# Substitutions in a minibinder against a Pseudomonas TetR/AcrR family protein

The target is a TetR/AcrR family transcriptional regulator C-terminal domain-containing protein from Pseudomonas.

Target sequence: MAVVEYLCDDFIIDLRQLDTSTVGLAEGLRLILDQLVAVVTSPRHVAFYRLVVNGTAHVPEVGQTWYEHGPHVWHSLILRLLEGQRGQGAVAADASLSELPHVLFDALFSHLTTRTVMLGQHCTAEAFRPMIDELTGLVLRRLQQN

Starting binder: SVREEAEEIVEHGRENGYSYDEVFDALIDLIFDYMDNADGSDPEEARELTLEAFSALKEKLREFRRELES

This is the structural model for those sequences.
Amino acid sequence: MAVVEYLCDDFIIDLRQLDTSTVGLAEGLRLILDQLVAVVTSPRHVAFYRLVVNGTAHVPEVGQTWYEHGPHVWHSLILRLLEGQRGQGAVAADASLSELPHVLFDALFSHLTTRTVMLGQHCTAEAFRPMIDELTGLVLRRLQQN
Amino acid sequence: SVREEAEEIVEHGRENGYSYDEVFDALIDLIFDYMDNADGSDPEEARELTLEAFSALKEKLREFRRELES
Repeated sequence: MAVVEYLCDDFIIDLRQLDTSTVGLAEGLRLILDQLVAVVTSPRHVAFYRLVVNGTAHVPEVGQTWYEHGPHVWHSLILRLLEGQRGQGAVAADASLSELPHVLFDALFSHLTTRTVMLGQHCTAEAFRPMIDELTGLVLRRLQQN
Repeated sequence: SVREEAEEIVEHGRENGYSYDEVFDALIDLIFDYMDNADGSDPEEARELTLEAFSALKEKLREFRRELES
């Protein structure tokens, strides 16, 4: 599915340019989640997501390619950020991190697509600032309790 | 054909100074029309129509993006 791969790569181009190496965990998570909101609330992504959902019904490989070049990339970036903080105050050396990217991505992505695709709302990125702050806070508190 | 219709959309966008996003939206609407027609087809025909539509989308978006960047 070369077209799905092409368009997914286009949506993550700005994500690949984010530099989280000089910021702490909280700011790194916020930068990544801000970018996810910006992508998913864009009209172009709304149209693309509708296409993927519909196309998967006829060509199952559409959904498989979408996952590998979309969510999987976001999960990997979040995990890399968390792993980079391992053994450094915020994240214990032996913390279990592997499921946190899935939880963070699914909660925010599901909320965003519910609003923009299922409900057809025109949302600004600023509308989601409170949710990003809440998610970041929950993750940091969870990691402190390890 | 879906390629011929996609070319007409790109030509219209070119003539009217449309942005990449505007051409993208128009091409997506075309693809939905083809997939709606495929819903009544047997599964293999629906698959083939969908693959052809996706291929046309990729081809024409890449061509239009290159024109805008040149």

All structures and binding outcomes here are computational predictions, and none has been measured.

## Step 1: F32I

Carrying F32I, the complex is predicted to be far more stable than with the starting binder. In binder helix 2, F32 rests against target R50 and N54. Isoleucine keeps both and adds target L51, while binder D29 gains a salt bridge to R50. The smaller, branched side chain may let the helix seat more snugly. This variant becomes the parent, the design on which further substitutions are made.

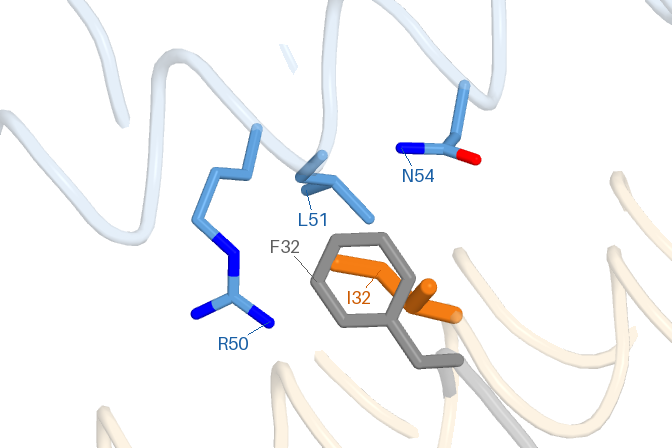
F32I beside target R50, L51 and N54, with the old side chain gray, the new one orange and target residues blue. In every panel, a dashed line is a polar contact in that particular model; only those that persist from model to model count as bonds in the text.

## Step 2: Y20E

Y20E reduces predicted target engagement relative to the parent. The tyrosine, in helix 2, lies against target R44, whereas glutamate finds no lasting partner. A negative charge here apparently cannot make up for the ring, even near an arginine. Y20 stays.

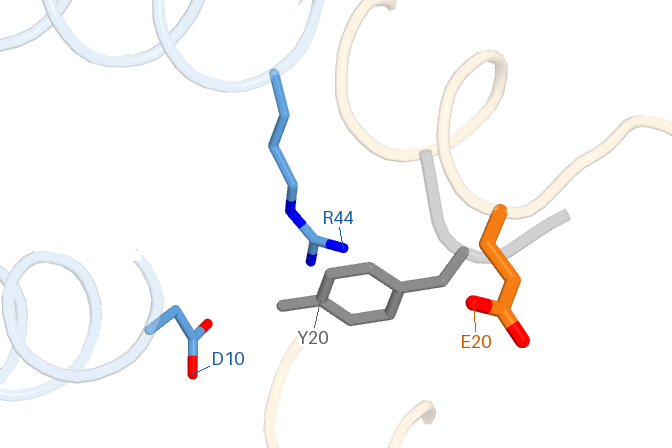
Y20E with target D10 and R44.

## Step 3: M35Y

The binder receives M35Y, and the predicted outcome is a steep decline in binding. The methionine, in helix 2, fits against target N54, G55 and H58. The variant cannot be placed reliably on the target, so its contacts are unknown, but a rigid ring may be too bulky this near the target backbone. M35 is kept.

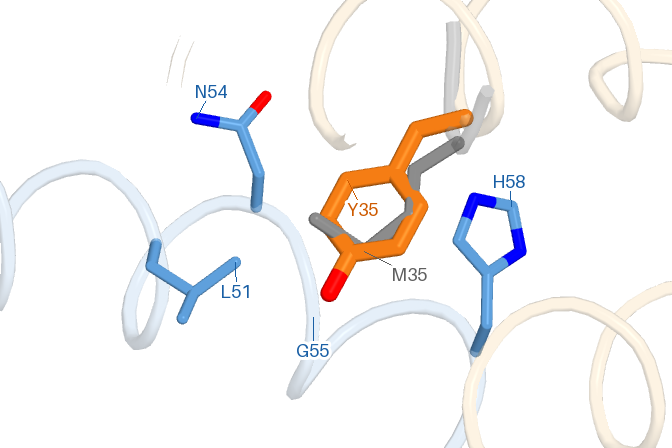
M35Y with target L51, N54, G55 and H58.

## Step 4: D29E, M35I, R47Q

With D29E, M35I and R47Q, modelled binding comes out about equal to the parent's. E29 preserves the salt bridge to target R50. I35 keeps only target N54 of the methionine's partners. In helix 3, Q47 gives up the salt bridge to target E61 and just grazes target H58 and V59. The contacts do not explain why these losses cost nothing overall. The parent is unchanged.

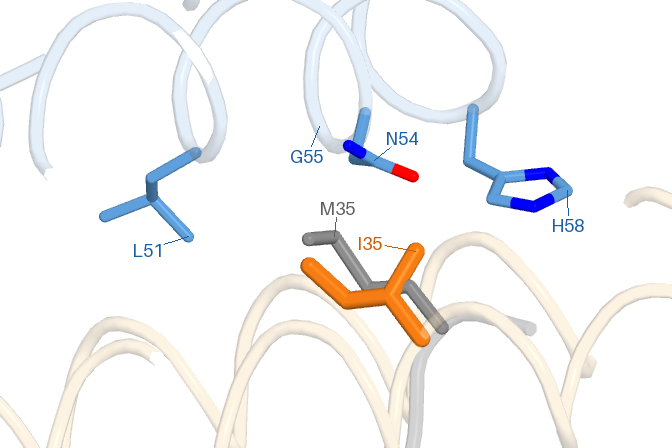
M35I with target L51, N54, G55 and H58.

## Step 5: D21H, F54T

Carrying D21H and F54T, the modelled complex appears far less stable than the parent's and has no dependable arrangement. D21 had formed a salt bridge with target R44, and F54 had covered a nonpolar patch of target M1, V3, V4, L51, G55 and V62. Losing the charge, the hydrophobic bulk or both could be responsible. Neither substitution is kept.

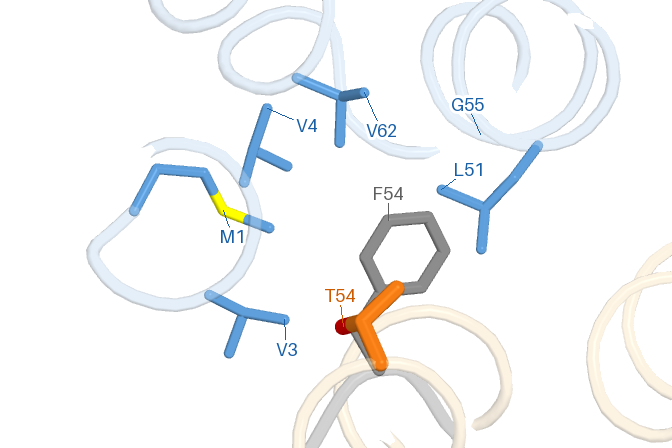
F54T with target M1, V3, V4, L51 and V62.

## Step 6: F24V, A38L, F54Q

Together, F24V, A38L and F54Q greatly reduce predicted engagement. F24 had touched target L7, R44, A47 and F48, of which valine reaches only R44. Q54 hydrogen-bonds to the target M1 backbone and touches V3 but leaves the rest of that patch. L38 makes a new contact with target H58, which probably cannot offset the lost hydrophobic packing. The parent stands.

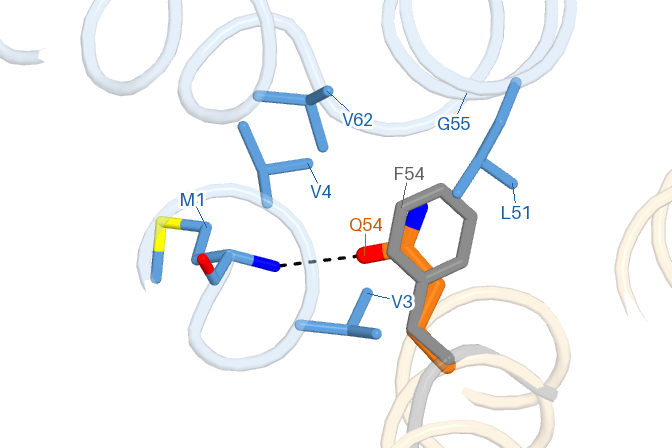
F54Q with target M1, V3, V4, L51 and V62.

## Step 7: D25I, F54L

The binder receives D25I and F54L, and predicted binding improves. D25 only brushed target A47 and R50, whereas isoleucine settles against target P43. L54 reaches fewer residues than phenylalanine but stays nonpolar and holds target M1, V3 and L51. Binder M35 also regains contact with target L51. Either substitution could account for the gain, and both enter the parent.

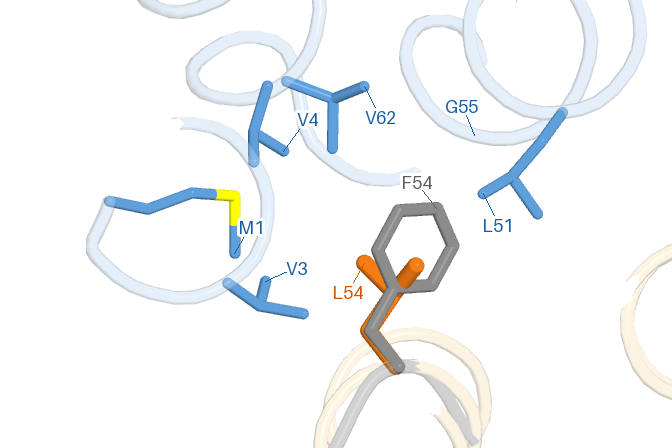
F54L with target M1, V3, V4, L51 and V62.

## Step 8: F24D, I32Y, R62V

With F24D, I32Y and R62V, computed binding comes out far weaker than the parent's. D24 trades contact with target L7 and F48 for a salt bridge to R44. Y32 returns a ring to target R50, L51 and N54, and V62 still meets target Y6. Binder Y20, M35 and L54 each lose a contact, suggesting a shifted fit that cannot be traced to one substitution. All are discarded.

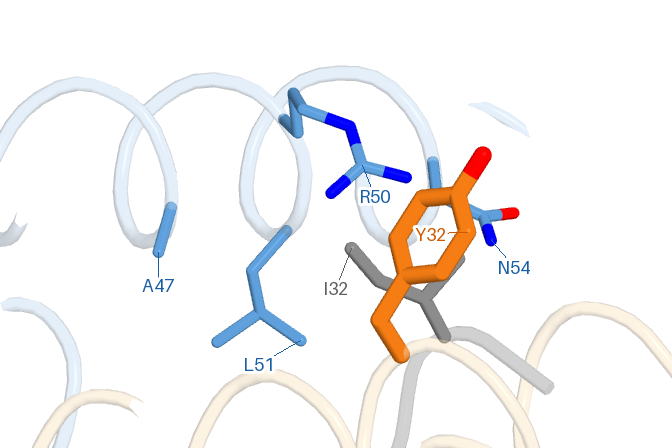
I32Y with target A47, R50, L51 and N54.

## Step 9: D21W, I25V, K58I

Carrying D21W, I25V and K58I, the complex is predicted to be far less stable, and no trustworthy placement emerges. Tryptophan removes the charge paired with target R44, valine shortens the side chain on target P43, and isoleucine replaces a lysine lying along target V3 and Y6. The missing salt bridge is one plausible cause. The parent is retained.

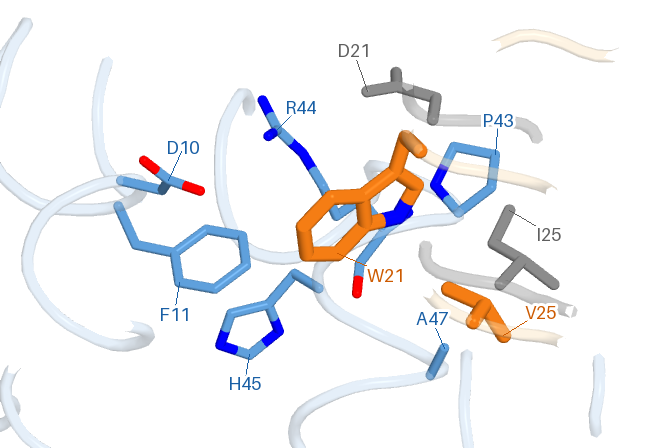
D21W and I25V, overlaid on the parent's pose, with target P43, R44 and A47.

## Step 10: A38I, D39R, R47L

The effect of A38I, D39R and R47L is a large drop in predicted engagement. I38 has no stable target contact. R39 loses the aspartate's hydrogen bond to target H58 and only skims the surface. L47 still touches target V59 but cannot pair with target E61. Losing both polar links may loosen this end of the interface. None is carried forward.

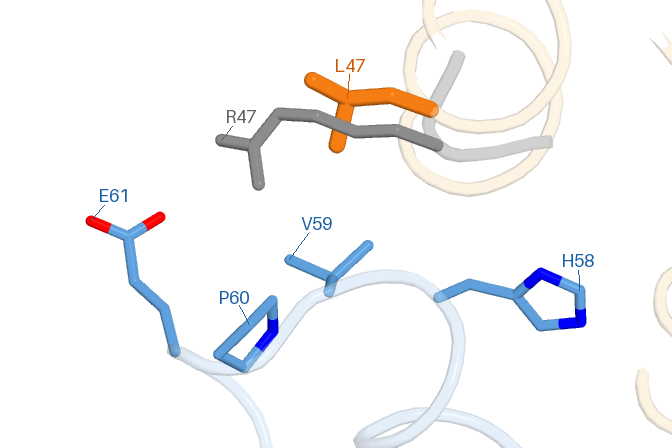
R47L with target H58, V59, P60 and E61.

## Step 11: D21E, A38Y, R47M

The binder receives D21E, A38Y and R47M, and predicted binding declines sharply, leaving its position on the target uncertain. Glutamate lengthens the acid that paired with target R44, tyrosine adds bulk near target H58, and methionine removes the charge facing target E61. Since step 4 tolerated losing that last salt bridge, its absence is probably not the whole explanation. The parent stays.

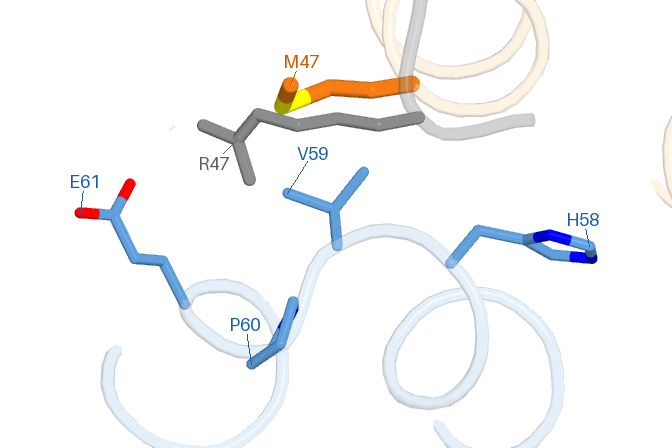
R47M with target H58, V59, P60 and E61.

## Step 12: F24E, M35I, K58E

With F24E, M35I and K58E, predicted binding comes out stronger than the parent's. E24 exchanges packing against target L7 and F48 for a salt bridge to R44, though it sits near the like-charged target D10. I35 keeps target N54 and G55 but leaves L51. Position 58 moves from target V3 and Y6 to A2 and V3.

Meanwhile binder I25 spreads onto target R44 and A47, binder L57 reaches target V3, and binder Y20 leaves R44. The gain may reflect the salt bridge, the adjusted packing or both. All three substitutions join the parent.

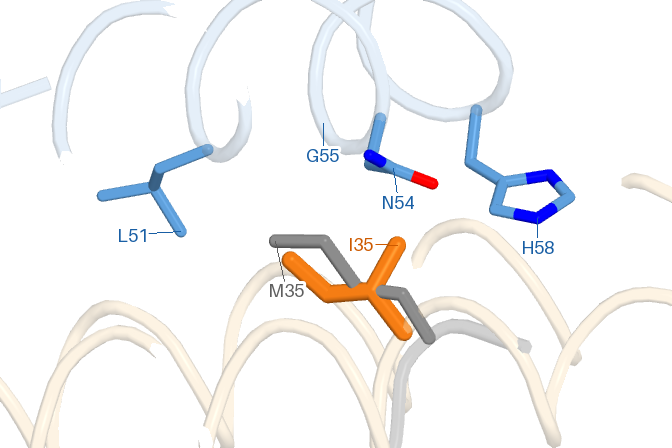
M35I with target L51, N54, G55 and H58.

## Step 13: I28W

Carrying I28W, the modelled complex appears far less stable than the parent's. In the middle of helix 2, isoleucine sits on target A47 and L51. Tryptophan touches target F11, R44, A47 and F48 but leaves L51, and binder D21 loses its salt bridge to R44. The large ring probably disturbs that arginine, so reaching more residues brings no benefit. I28 remains.

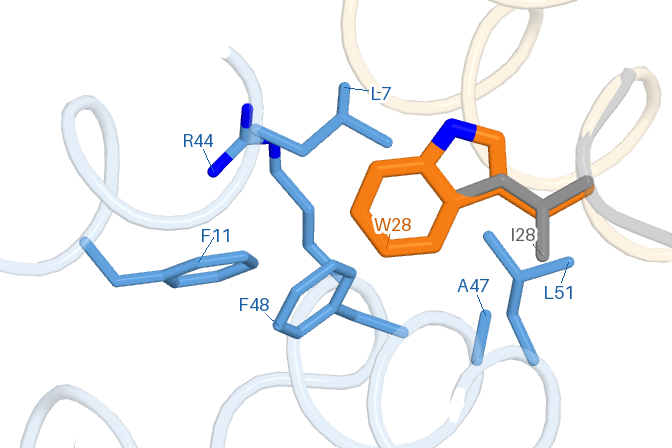
I28W with target F11, R44, A47, F48 and L51.

## Step 14: E24F, I32V, R65Y

Combined, E24F, I32V and R65Y reduce predicted engagement. F24 recovers target L7 at the cost of the R44 salt bridge. The shorter V32 holds target L51 but no longer reaches R50. Late in helix 3, R65 had hydrogen-bonded to target Y6 and paired with target D10, whereas tyrosine scarcely meets Y6. Each loss could contribute, and the parent is kept.

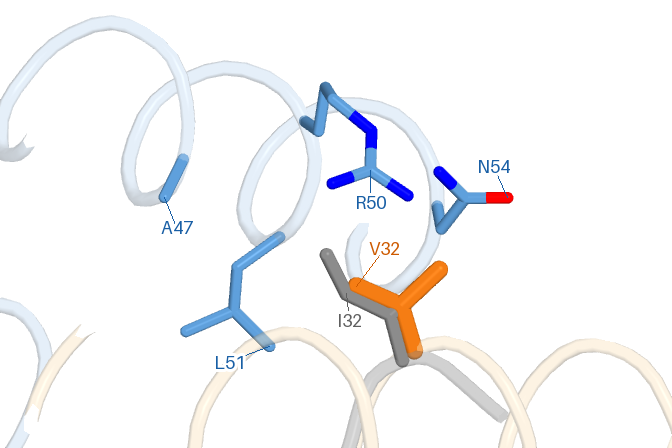
I32V with target A47, R50, L51 and N54.

## Step 15: Y20D, E58P

The binder receives Y20D and E58P, and the computed outcome is a large decline in binding. Y20 had only slight contact with target Y6, and aspartate has no consistent partner. P58 keeps target V3 but loses A2, and binder R62 comes away from Y6. Proline lacks a backbone amide hydrogen and may distort helix 3, although an acid at position 20 was also unfavorable in step 2. Both are dropped.

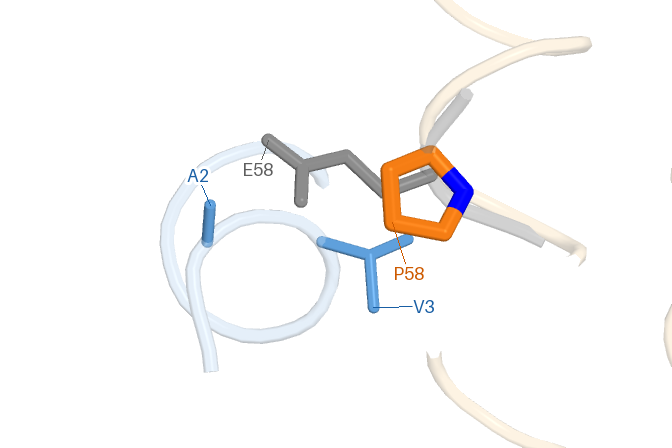
E58P with target A2 and V3.

## Step 16: R47L, L57R, R65K

With R47L, L57R and R65K, predicted binding comes out far weaker than the parent's, with no reliable bound structure. Leucine removes the charge paired with target E61, arginine puts a charge where L57 met the nonpolar target V3, and lysine may not reproduce the links from R65 to target Y6 and D10. Their effects cannot be separated, and none is adopted.

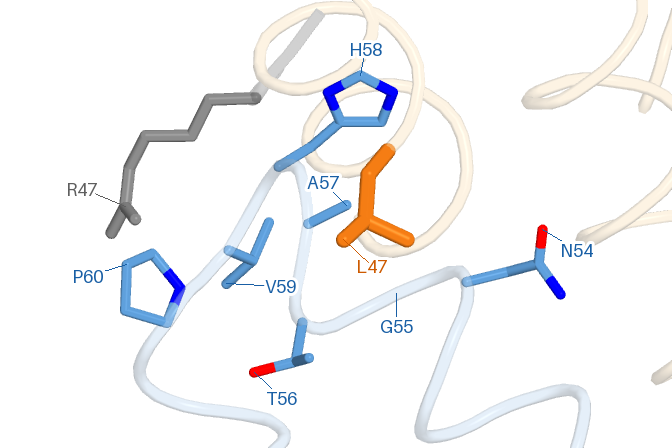
R47L, overlaid on the parent's pose, with target H58, V59 and P60.

## The resulting design

The best design overall comes from step 12. It carries F24E, D25I, F32I, M35I, F54L and K58E, and is predicted to bind far better than the start.

Final binder: SVREEAEEIVEHGRENGYSYDEVEIALIDLIIDYIDNADGSDPEEARELTLEALSALEEKLREFRRELES

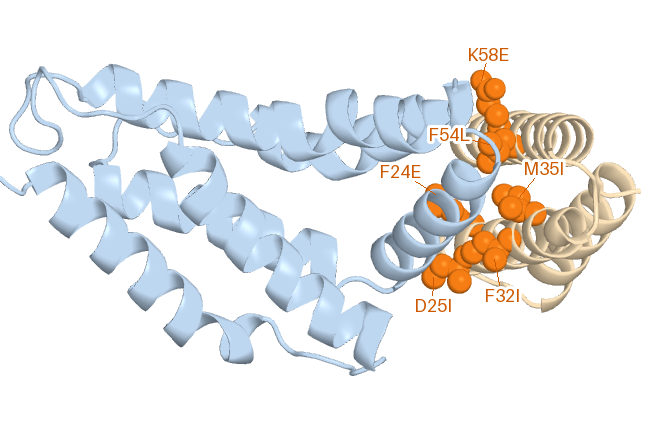
The whole final complex, with the target pale blue, the binder pale orange and side chains that differ from the start as orange spheres.

## What this target wants from a binder

The predictions favor an aliphatic core. Binder I25, I28, I31, I32 and I35 follow the target helix from P43 to G55, while binder L54, L57 and L61 cover target M1, V3, L7 and L51 between them. Isoleucine at 32 is the only gain demonstrated by a single substitution.

Around this core, the favored design uses complementary polar groups. Binder D21 and E24 pair with target R44, binder D29 with target R50, and binder D39 with target H58. Binder R47 meets target E61, a link that was dispensable in one combination, and binder R65 holds target Y6 and D10.

The predictions disfavor aromatic bulk at binder positions 28, 32 and 35, and an acid in place of Y20. On the less direct evidence of combined substitutions, they also argue against polar residues at 54, proline within helix 3, and replacing D21, D39 or R65.